The target is a carrier domain-containing protein from Chitinophaga, possibly one domain of it.

Target sequence: MIDTQKFLQEFKEQYVDGEATGMTMDSEFKKFPSWDSLTAISLLAEIKYRYNVDIEEDELNGCSRVADVYHLIEKKIAHA

Starting nanobody, numbered sequentially rather than by an antibody scheme: QVQLQESGGGLVQAGGSLRLSCTVSGRLLVLSALGWFRQAAGKGREFVAAMYPELGTTYHTDSVKGRFTISKDSAKNTMYLQMNSLKPEDTAVYYCAHKRSALSYLDLVNADNWGQGTQVTVSS

Predicted structure:
Amino acid sequence: MIDTQKFLQEFKEQYVDGEATGMTMDSEFKKFPSWDSLTAISLLAEIKYRYNVDIEEDELNGCSRVADVYHLIEKKIAHA
Amino acid sequence: QVQLQESGGGLVQAGGSLRLSCTVSGRLLVLSALGWFRQAAGKGREFVAAMYPELGTTYHTDSVKGRFTISKDSAKNTMYLQMNSLKPEDTAVYYCAHKRSALSYLDLVNADNWGQGTQVTVSS
Repeated sequence: MIDTQKFLQEFKEQYVDGEATGMTMDSEFKKFPSWDSLTAISLLAEIKYRYNVDIEEDELNGCSRVADVYHLIEKKIAHA
Repeated sequence: QVQLQESGGGLVQAGGSLRLSCTVSGRLLVLSALGWFRQAAGKGREFVAAMYPELGTTYHTDSVKGRFTISKDSAKNTMYLQMNSLKPEDTAVYYCAHKRSALSYLDLVNADNWGQGTQVTVSS
């Protein structure tokens, strides 16, 4: 079980400093200023590094809120 | 905001050694790249070495291979450049550089952050 507060902080760290300050688990992460394809690739690499979970870009594209990504990770850990 | 601070430069005789340090304030991501560039008087900035500190992979320009080694303390956000067998042509201001997310270490030419530089002077 991944700590929600730790996950949120790790998610925010993918963004340029100060551009994710108000982010919560309910935030639409793709609407924050520094979201682009490089941010997406960096996030997926970080998830693999930290949780040993492979998320495809089309799966990430299906997420809108930070919590959606959290639940996707938890689902993949459960089915591993 | 990532900030970089170099130290360890100085005057050294040819054949000598120096170790440069770059203290990084802030978090490094798995795709973050760090590197060293140098600029001799009247010349452009030249790539020396790079690494992905979280992955441990390193790269060196051909002219420094076997003499310079880039590394990082795994417990600290400090990058090093160990410079051995120094030559007068190594004389330059050395800069550390940081790219938040890099698909190639070559992206460091457009680094997000640069240090202020440290002078290395190699006398013959």

Every structure and every effect on binding described here is a computer prediction, not a measurement.

Problem 1. In the binder's CDR3, Ser101 touches target Leu38 and hydrogen-bonds to target Ser42, while Leu103 rests against target Leu38 and Ile41. What do p.Ser101Asp and p.Leu103Ala do together?

Solution. The variant ranks worse, and the starting sequence remains the working design. No reliable binding pose emerges. Placing an acid beside a hydrophobic patch could be costly, as could shortening the leucine that covers it, but this step cannot separate the two.

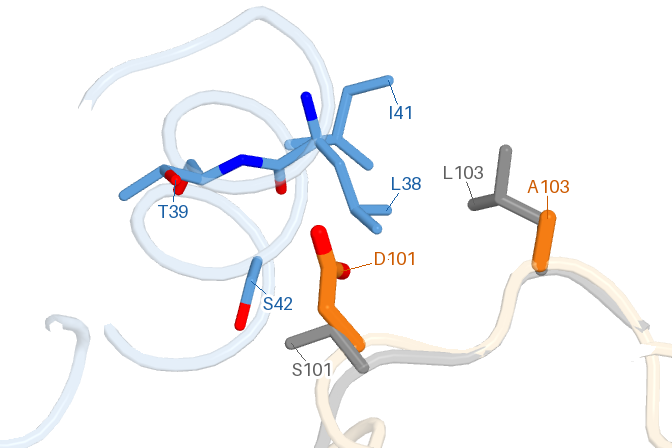
Binder changes p.Ser101Asp and p.Leu103Ala, overlaid on the earlier pose near target Leu38, Thr39, Ile41 and Ser42, with old side chains gray, new ones orange and target residues blue. These views use one predicted model apiece and draw its polar contacts as dashes; a bond that most other predictions lack is treated as absent in the text.

Problem 2. Binder Arg27, in CDR1, lies against target Glu13 and forms salt bridges with Glu13 and Glu46, but sits near the target's positive Arg50. How does p.Arg27Tyr fare?

Solution. It is predicted to strengthen binding and joins the working design. Tyr27 still covers target Glu13 and hydrogen-bonds to Glu46 and Arg50, although binder Leu31 loses touch with target Ile41. A hydroxyl can partner both acids and bases, which may explain the gain in this setting.

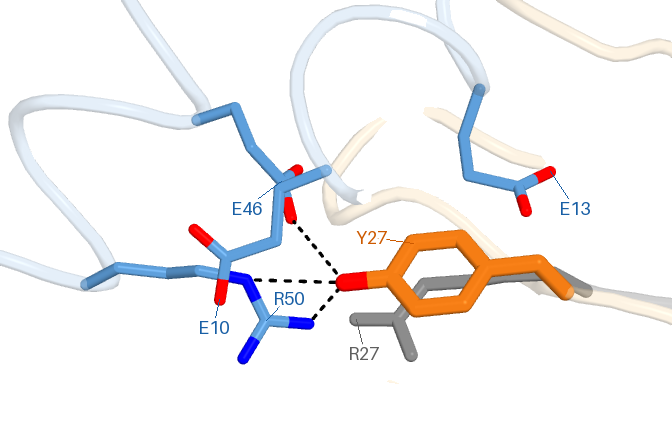
Binder p.Arg27Tyr with target Glu10, Glu13, Glu46 and Arg50.

Problem 3. Binder Glu54, in CDR2, hydrogen-bonds to target Tyr49. What follows from p.Glu54Tyr?

Solution. The variant is a far poorer predicted binder and is set aside. Its placement on the target is uncertain, so there are no dependable contacts to explain why tyrosine fares badly in this sequence.

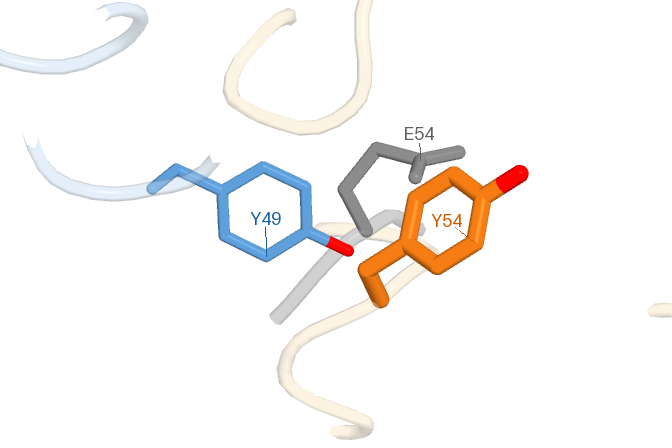
Binder p.Glu54Tyr, overlaid on the earlier pose, beside target Tyr49.

Problem 4. Binder Leu29, in CDR1, nestles against target Glu13, Gln14 and Glu46. What is the effect of p.Leu29Asn?

Solution. Predicted binding weakens, so leucine stays. Asn29 touches target Glu13 and hydrogen-bonds to its backbone and to Gln14, while binder Glu54 gains a salt bridge with target Arg50. These polar bonds apparently cannot replace leucine's packing. Even charged and polar target residues have carbon stems that a hydrophobic side chain can cover.

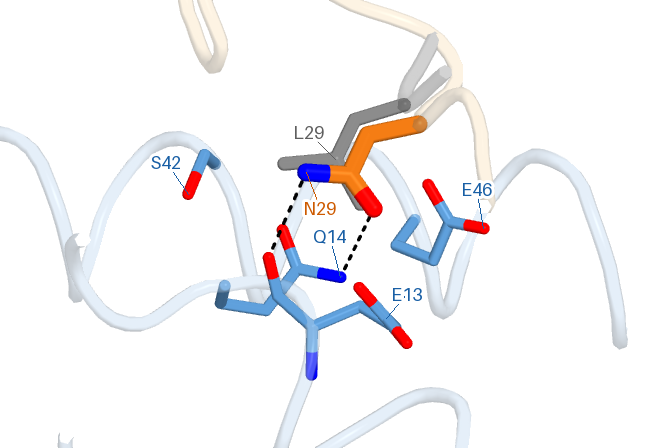
Binder p.Leu29Asn with target Glu13, Gln14, Ser42 and Glu46.

Problem 5. Binder Leu31, also in CDR1, sits against Ser42 and Ala45 on a target helix. How does p.Leu31Phe compare?

Solution. It ranks far worse and is dropped. The model finds no convincing pose. With such small target side chains, the helix probably lies close to the binder here, leaving little room for a rigid ring.

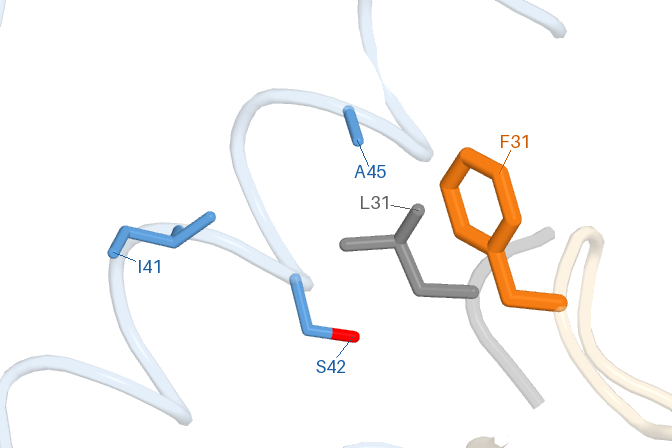
Binder p.Leu31Phe with target Ile41, Ser42 and Ala45.

Problem 6. The working design still has its hydrogen bond from binder Glu54 to target Tyr49. What happens with p.Glu54Gln?

Solution. Predicted binding is about the same, and glutamate is retained. Gln54 only grazes target Tyr49, which suggests that neither the negative charge nor the hydrogen bond contributes much.

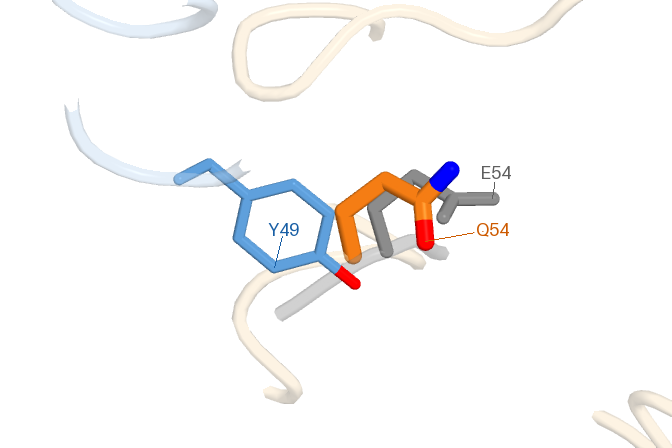
Binder p.Glu54Gln beside target Tyr49.

Problem 7. Binder Tyr52, in CDR2, has no consistent contact with the target, while binder Ser101 meets target Leu38 and hydrogen-bonds to Ser42. What comes of combining p.Tyr52Phe and p.Ser101Lys?

Solution. The pair gives a better predicted binder, and both changes enter the working design. Lys101 lies along target Leu38 and Ser42 and hydrogen-bonds to Thr39 and the backbone of Gln14. Binder Phe52 makes no lasting contact either, and binder Leu29 loses target Gln14. Lysine's long stem and hydrogen-bonding tip offer a plausible explanation, but neither change is tested alone.

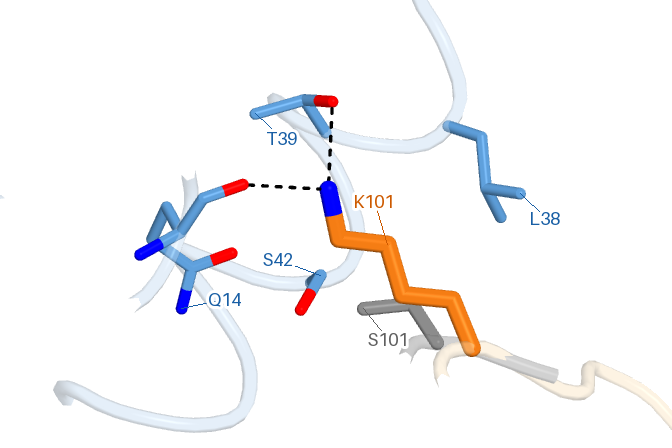
Binder p.Ser101Lys with target Gln14, Leu38, Thr39 and Ser42.

Problem 8. Binder Tyr27 now rests on target Glu13 and hydrogen-bonds to Arg50. Where does p.Tyr27Lys leave the design?

Solution. It ranks about level, and tyrosine stays. Lys27 keeps the contact with target Glu13, though it brings a positive charge near Arg50. A long aliphatic stem seems able to stand in for the ring.

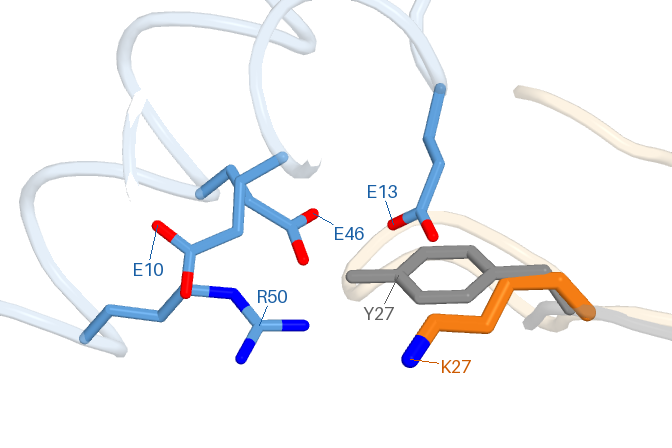
Binder p.Tyr27Lys with target Glu10, Glu13, Glu46 and Arg50.

Problem 9. Binder Leu103 leans on target Leu38. What does p.Leu103Phe do?

Solution. The variant is predicted to bind far worse and is not kept. Phe103 reaches both Leu38 and Ile41 of the target, so the contacts alone do not explain the drop. A flat, bulky ring may fit this patch less comfortably than leucine does.

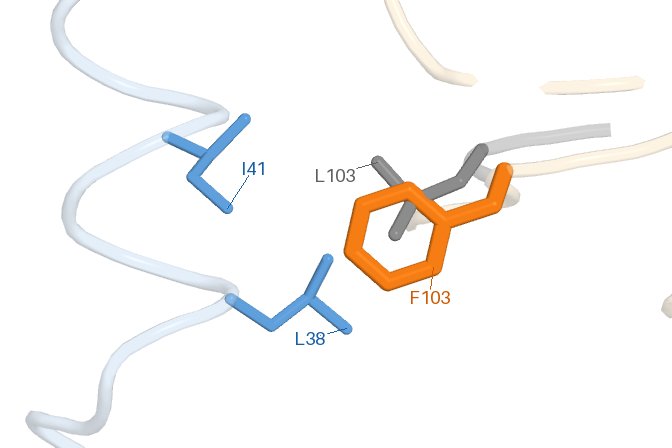
Binder p.Leu103Phe with target Leu38 and Ile41.

Problem 10. Starting again from binder Leu103 against target Leu38, how does p.Leu103Val perform?

Solution. This change is predicted to weaken binding, and leucine remains. Val103 scarcely reaches target Leu38, although binder Tyr27 picks up a contact with target Glu10. Valine is hydrophobic but one carbon shorter, and probably lacks the reach needed here.

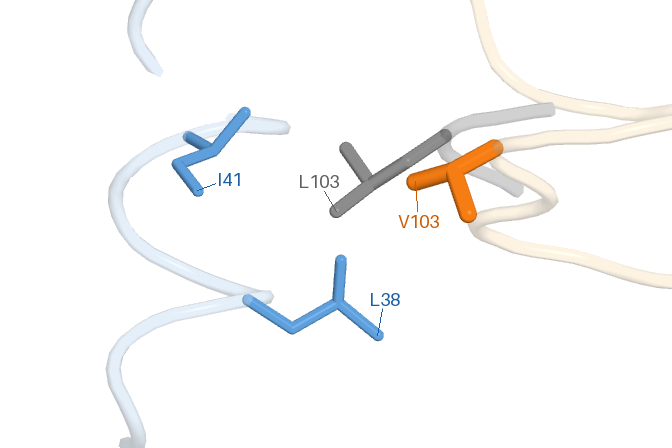
Binder p.Leu103Val with target Leu38 and Ile41.

Problem 11. Binder Tyr27 covers target Glu13 and shares a hydrogen bond with Arg50. What results from p.Tyr27Ala?

Solution. The variant ranks worse, leaving the working design as it is. Ala27 just brushes target Glu13, and the hydrogen bond between binder Glu54 and target Tyr49 disappears. Since lysine is tolerated, the likely problem is lost side-chain length.

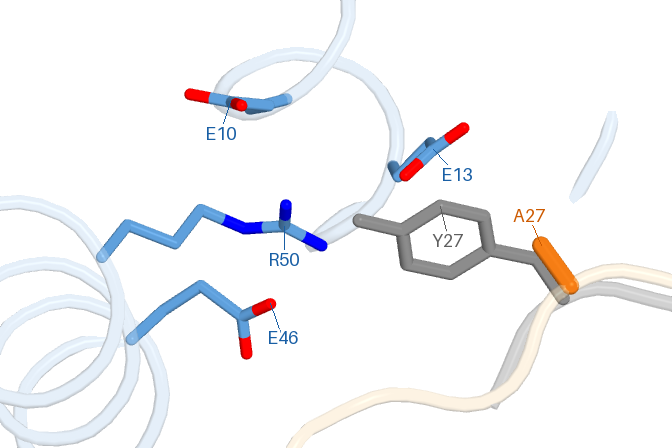
Binder p.Tyr27Ala with target Glu10, Glu13, Glu46 and Arg50.

Problem 12. Binder Leu29 currently lies against target Glu13. How does the design respond to p.Leu29Ala?

Solution. Predicted binding becomes far weaker, and the change is discarded. Ala29 makes only glancing contact with target Gln14 and Glu46. Elsewhere, binder Tyr27 touches target Glu10, and salt bridges join binder Glu54 to target Arg50 and binder Arg100 to target Asp17, without making up the loss. Together with step 4, this points to leucine's hydrophobic bulk as what matters.

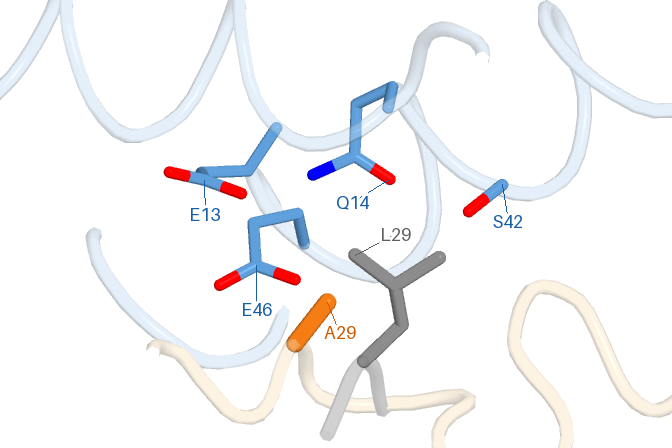
Binder p.Leu29Ala with target Glu13, Gln14, Ser42 and Glu46.

Problem 13. With binder Tyr27 on target Glu13 and hydrogen-bonded to Arg50, what does the reversal p.Tyr27Arg bring?

Solution. The ranking is essentially unchanged, so tyrosine is kept. Arg27 packs against target Glu13 and forms a salt bridge with it, again close to the like charge of Arg50. Tyrosine's advantage in step 2 does not recur, so it may depend on positions 52 and 101 of the binder, which have since changed.

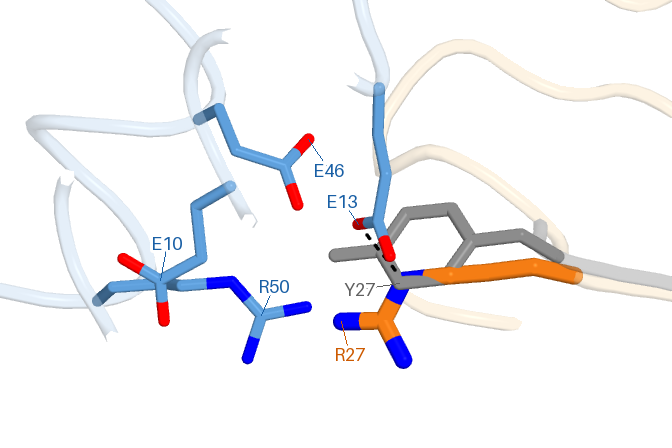
Binder p.Tyr27Arg with target Glu10, Glu13, Glu46 and Arg50.

Problem 14. Binder Arg100, in CDR3, hydrogen-bonds to the target backbone at Glu13 and Tyr15. What is the consequence of p.Arg100Phe?

Solution. The variant is a comparable predicted binder, and arginine stays. Phe100 lies against target Gln14 and Tyr15, and binder Leu29 regains target Gln14. The new packing may roughly offset the lost hydrogen bonds.

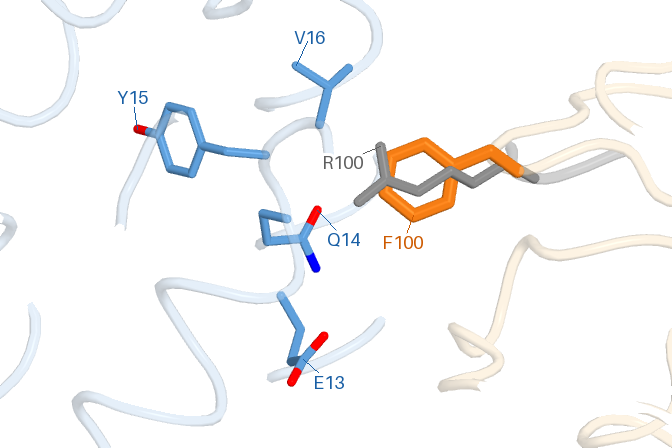
Binder p.Arg100Phe with target Glu13, Gln14, Tyr15 and Val16.

Problem 15. Binder Val30, in CDR1, touches target Glu46 and Tyr49 and makes a backbone hydrogen bond to Glu46, while binder Leu103 meets target Leu38. How do p.Val30Tyr and p.Leu103Phe fare together?

Solution. They rank far worse, and neither is carried forward. No trustworthy pose is found. Phe103 alone causes a large drop in step 9, so this result says little about Tyr30 itself.

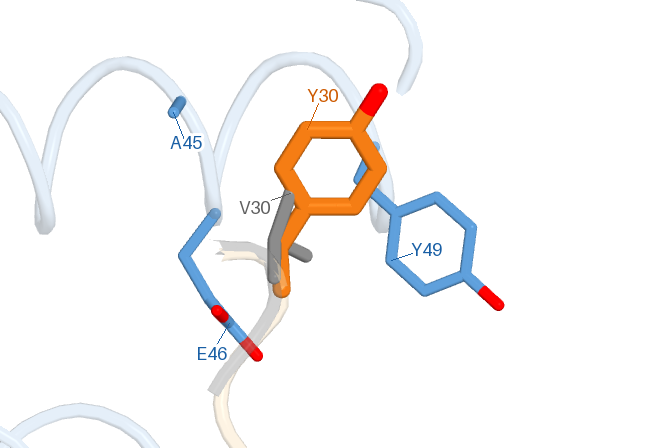
Binder p.Val30Tyr with target Ala45, Glu46 and Tyr49.

Problem 16. Binder Leu103 still has target Leu38 as its partner. What happens with p.Leu103Tyr?

Solution. The variant is predicted to bind worse and is passed over. Tyr103 keeps target Leu38 and adds a hydrogen bond to Ser37. Binder Leu29 also touches target Gln14, and binder Arg100 forms a salt bridge with target Asp17. These gains do not explain the outcome. As with phenylalanine, the ring may fit poorly, with the hydroxyl perhaps softening the penalty.

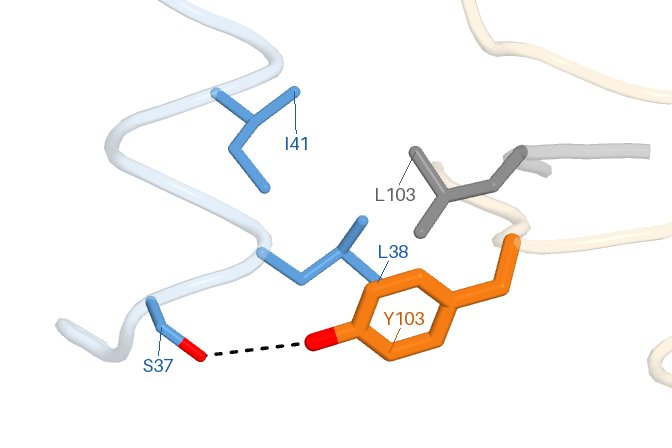
Binder p.Leu103Tyr with target Ser37, Leu38 and Ile41.

Problem 17. Binder Val30 sits against target Glu46 and Tyr49, with its backbone bonded to Glu46, and binder Leu103 sits against target Leu38. What do p.Val30Ile and p.Leu103Tyr yield?

Solution. The result is a far poorer predicted binder, and the working design stands. Ile30 keeps valine's contacts and adds target Ala45, Tyr103 touches target Leu38 without the Ser37 bond, and binder Leu29 gains target Gln14 and Glu46. The drop exceeds that of Tyr103 alone, hinting that isoleucine adds a cost in this pairing, though the contacts show no clear cause.

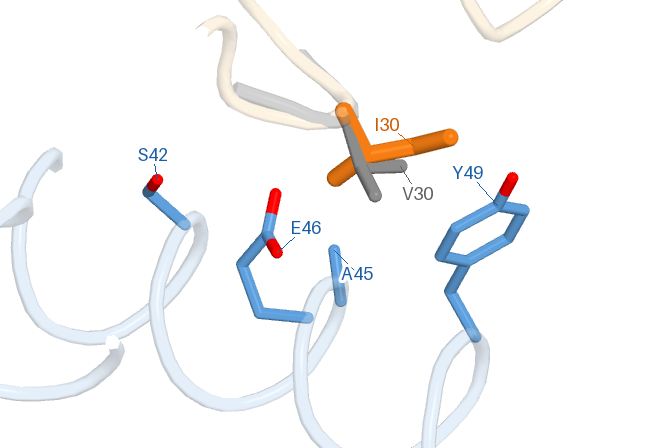
Binder p.Val30Ile with target Ser42, Ala45, Glu46 and Tyr49.

Problem 18. Binder Glu54 hydrogen-bonds to target Tyr49 in a working design that now carries Phe52 and Lys101. How does p.Glu54Tyr fare here?

Solution. It ranks better and is adopted. Tyr54 packs against target Tyr49, and contact between the two rings may be worth more than the hydrogen bond it replaces. The same change ranks far worse in step 3, where the binder differs only in having Tyr52 and Ser101. Its effect therefore seems to depend on one or both of those positions.

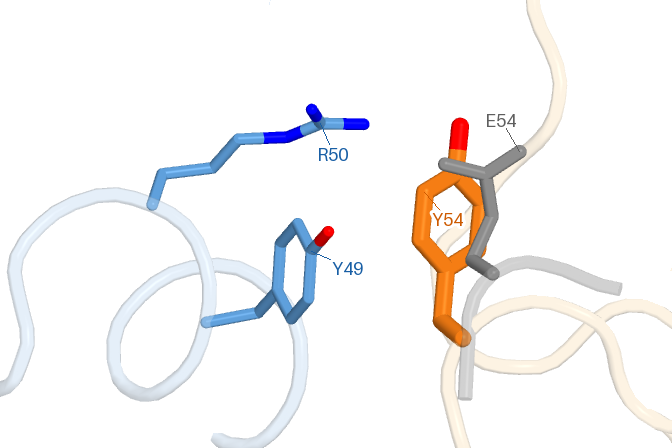
Binder p.Glu54Tyr with target Tyr49 and Arg50.

The best design overall carries p.Arg27Tyr, p.Tyr52Phe, p.Glu54Tyr and p.Ser101Lys. It ranks far better than the starting nanobody, and its interface is predicted with confidence.

Final sequence: QVQLQESGGGLVQAGGSLRLSCTVSGYLLVLSALGWFRQAAGKGREFVAAMFPYLGTTYHTDSVKGRFTISKDSAKNTMYLQMNSLKPEDTAVYYCAHKRKALSYLDLVNADNWGQGTQVTVSS

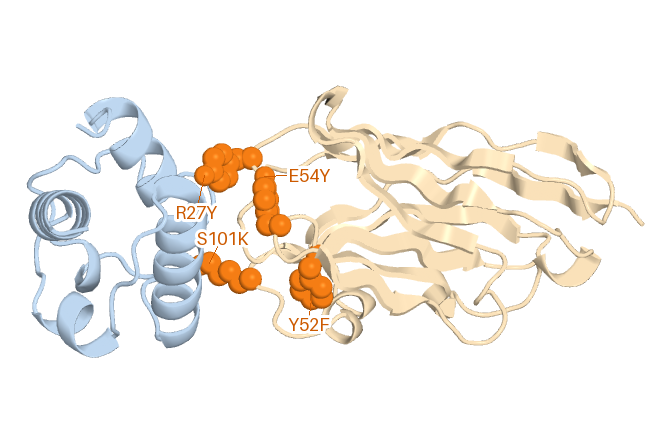
The whole final complex, with the target pale blue, the binder pale orange and side chains that differ from the start shown as orange spheres.

The predictions favor a binder that covers this largely helical surface with closely fitting hydrophobic side chains. In the binder's CDR1, they favor Leu29 on target Glu13, Val30 against target Ala45, Glu46 and Tyr49, and Leu31 against target Ile41, Ser42 and Ala45, though Val30 is never varied alone. Binder position 27 needs a long side chain over target Glu13: tyrosine also bonds to target Glu46 and Arg50, but lysine and arginine rank similarly in the later steps.

In the binder's CDR3, leucine is the preferred residue at 103, facing target Leu38, while position 100 accepts arginine or phenylalanine. Binder Lys101, which reaches target Gln14, Leu38, Thr39 and Ser42, is favored in combination with binder Phe52. With that pair present, binder Tyr54 is favored against target Tyr49.

The predictions argue against alanine at binder position 27, a small or polar residue at 29, phenylalanine at 31, and either a shorter or an aromatic side chain at 103. Extra hydrogen bonds and salt bridges do not appear to make up for a poorer fit at this site.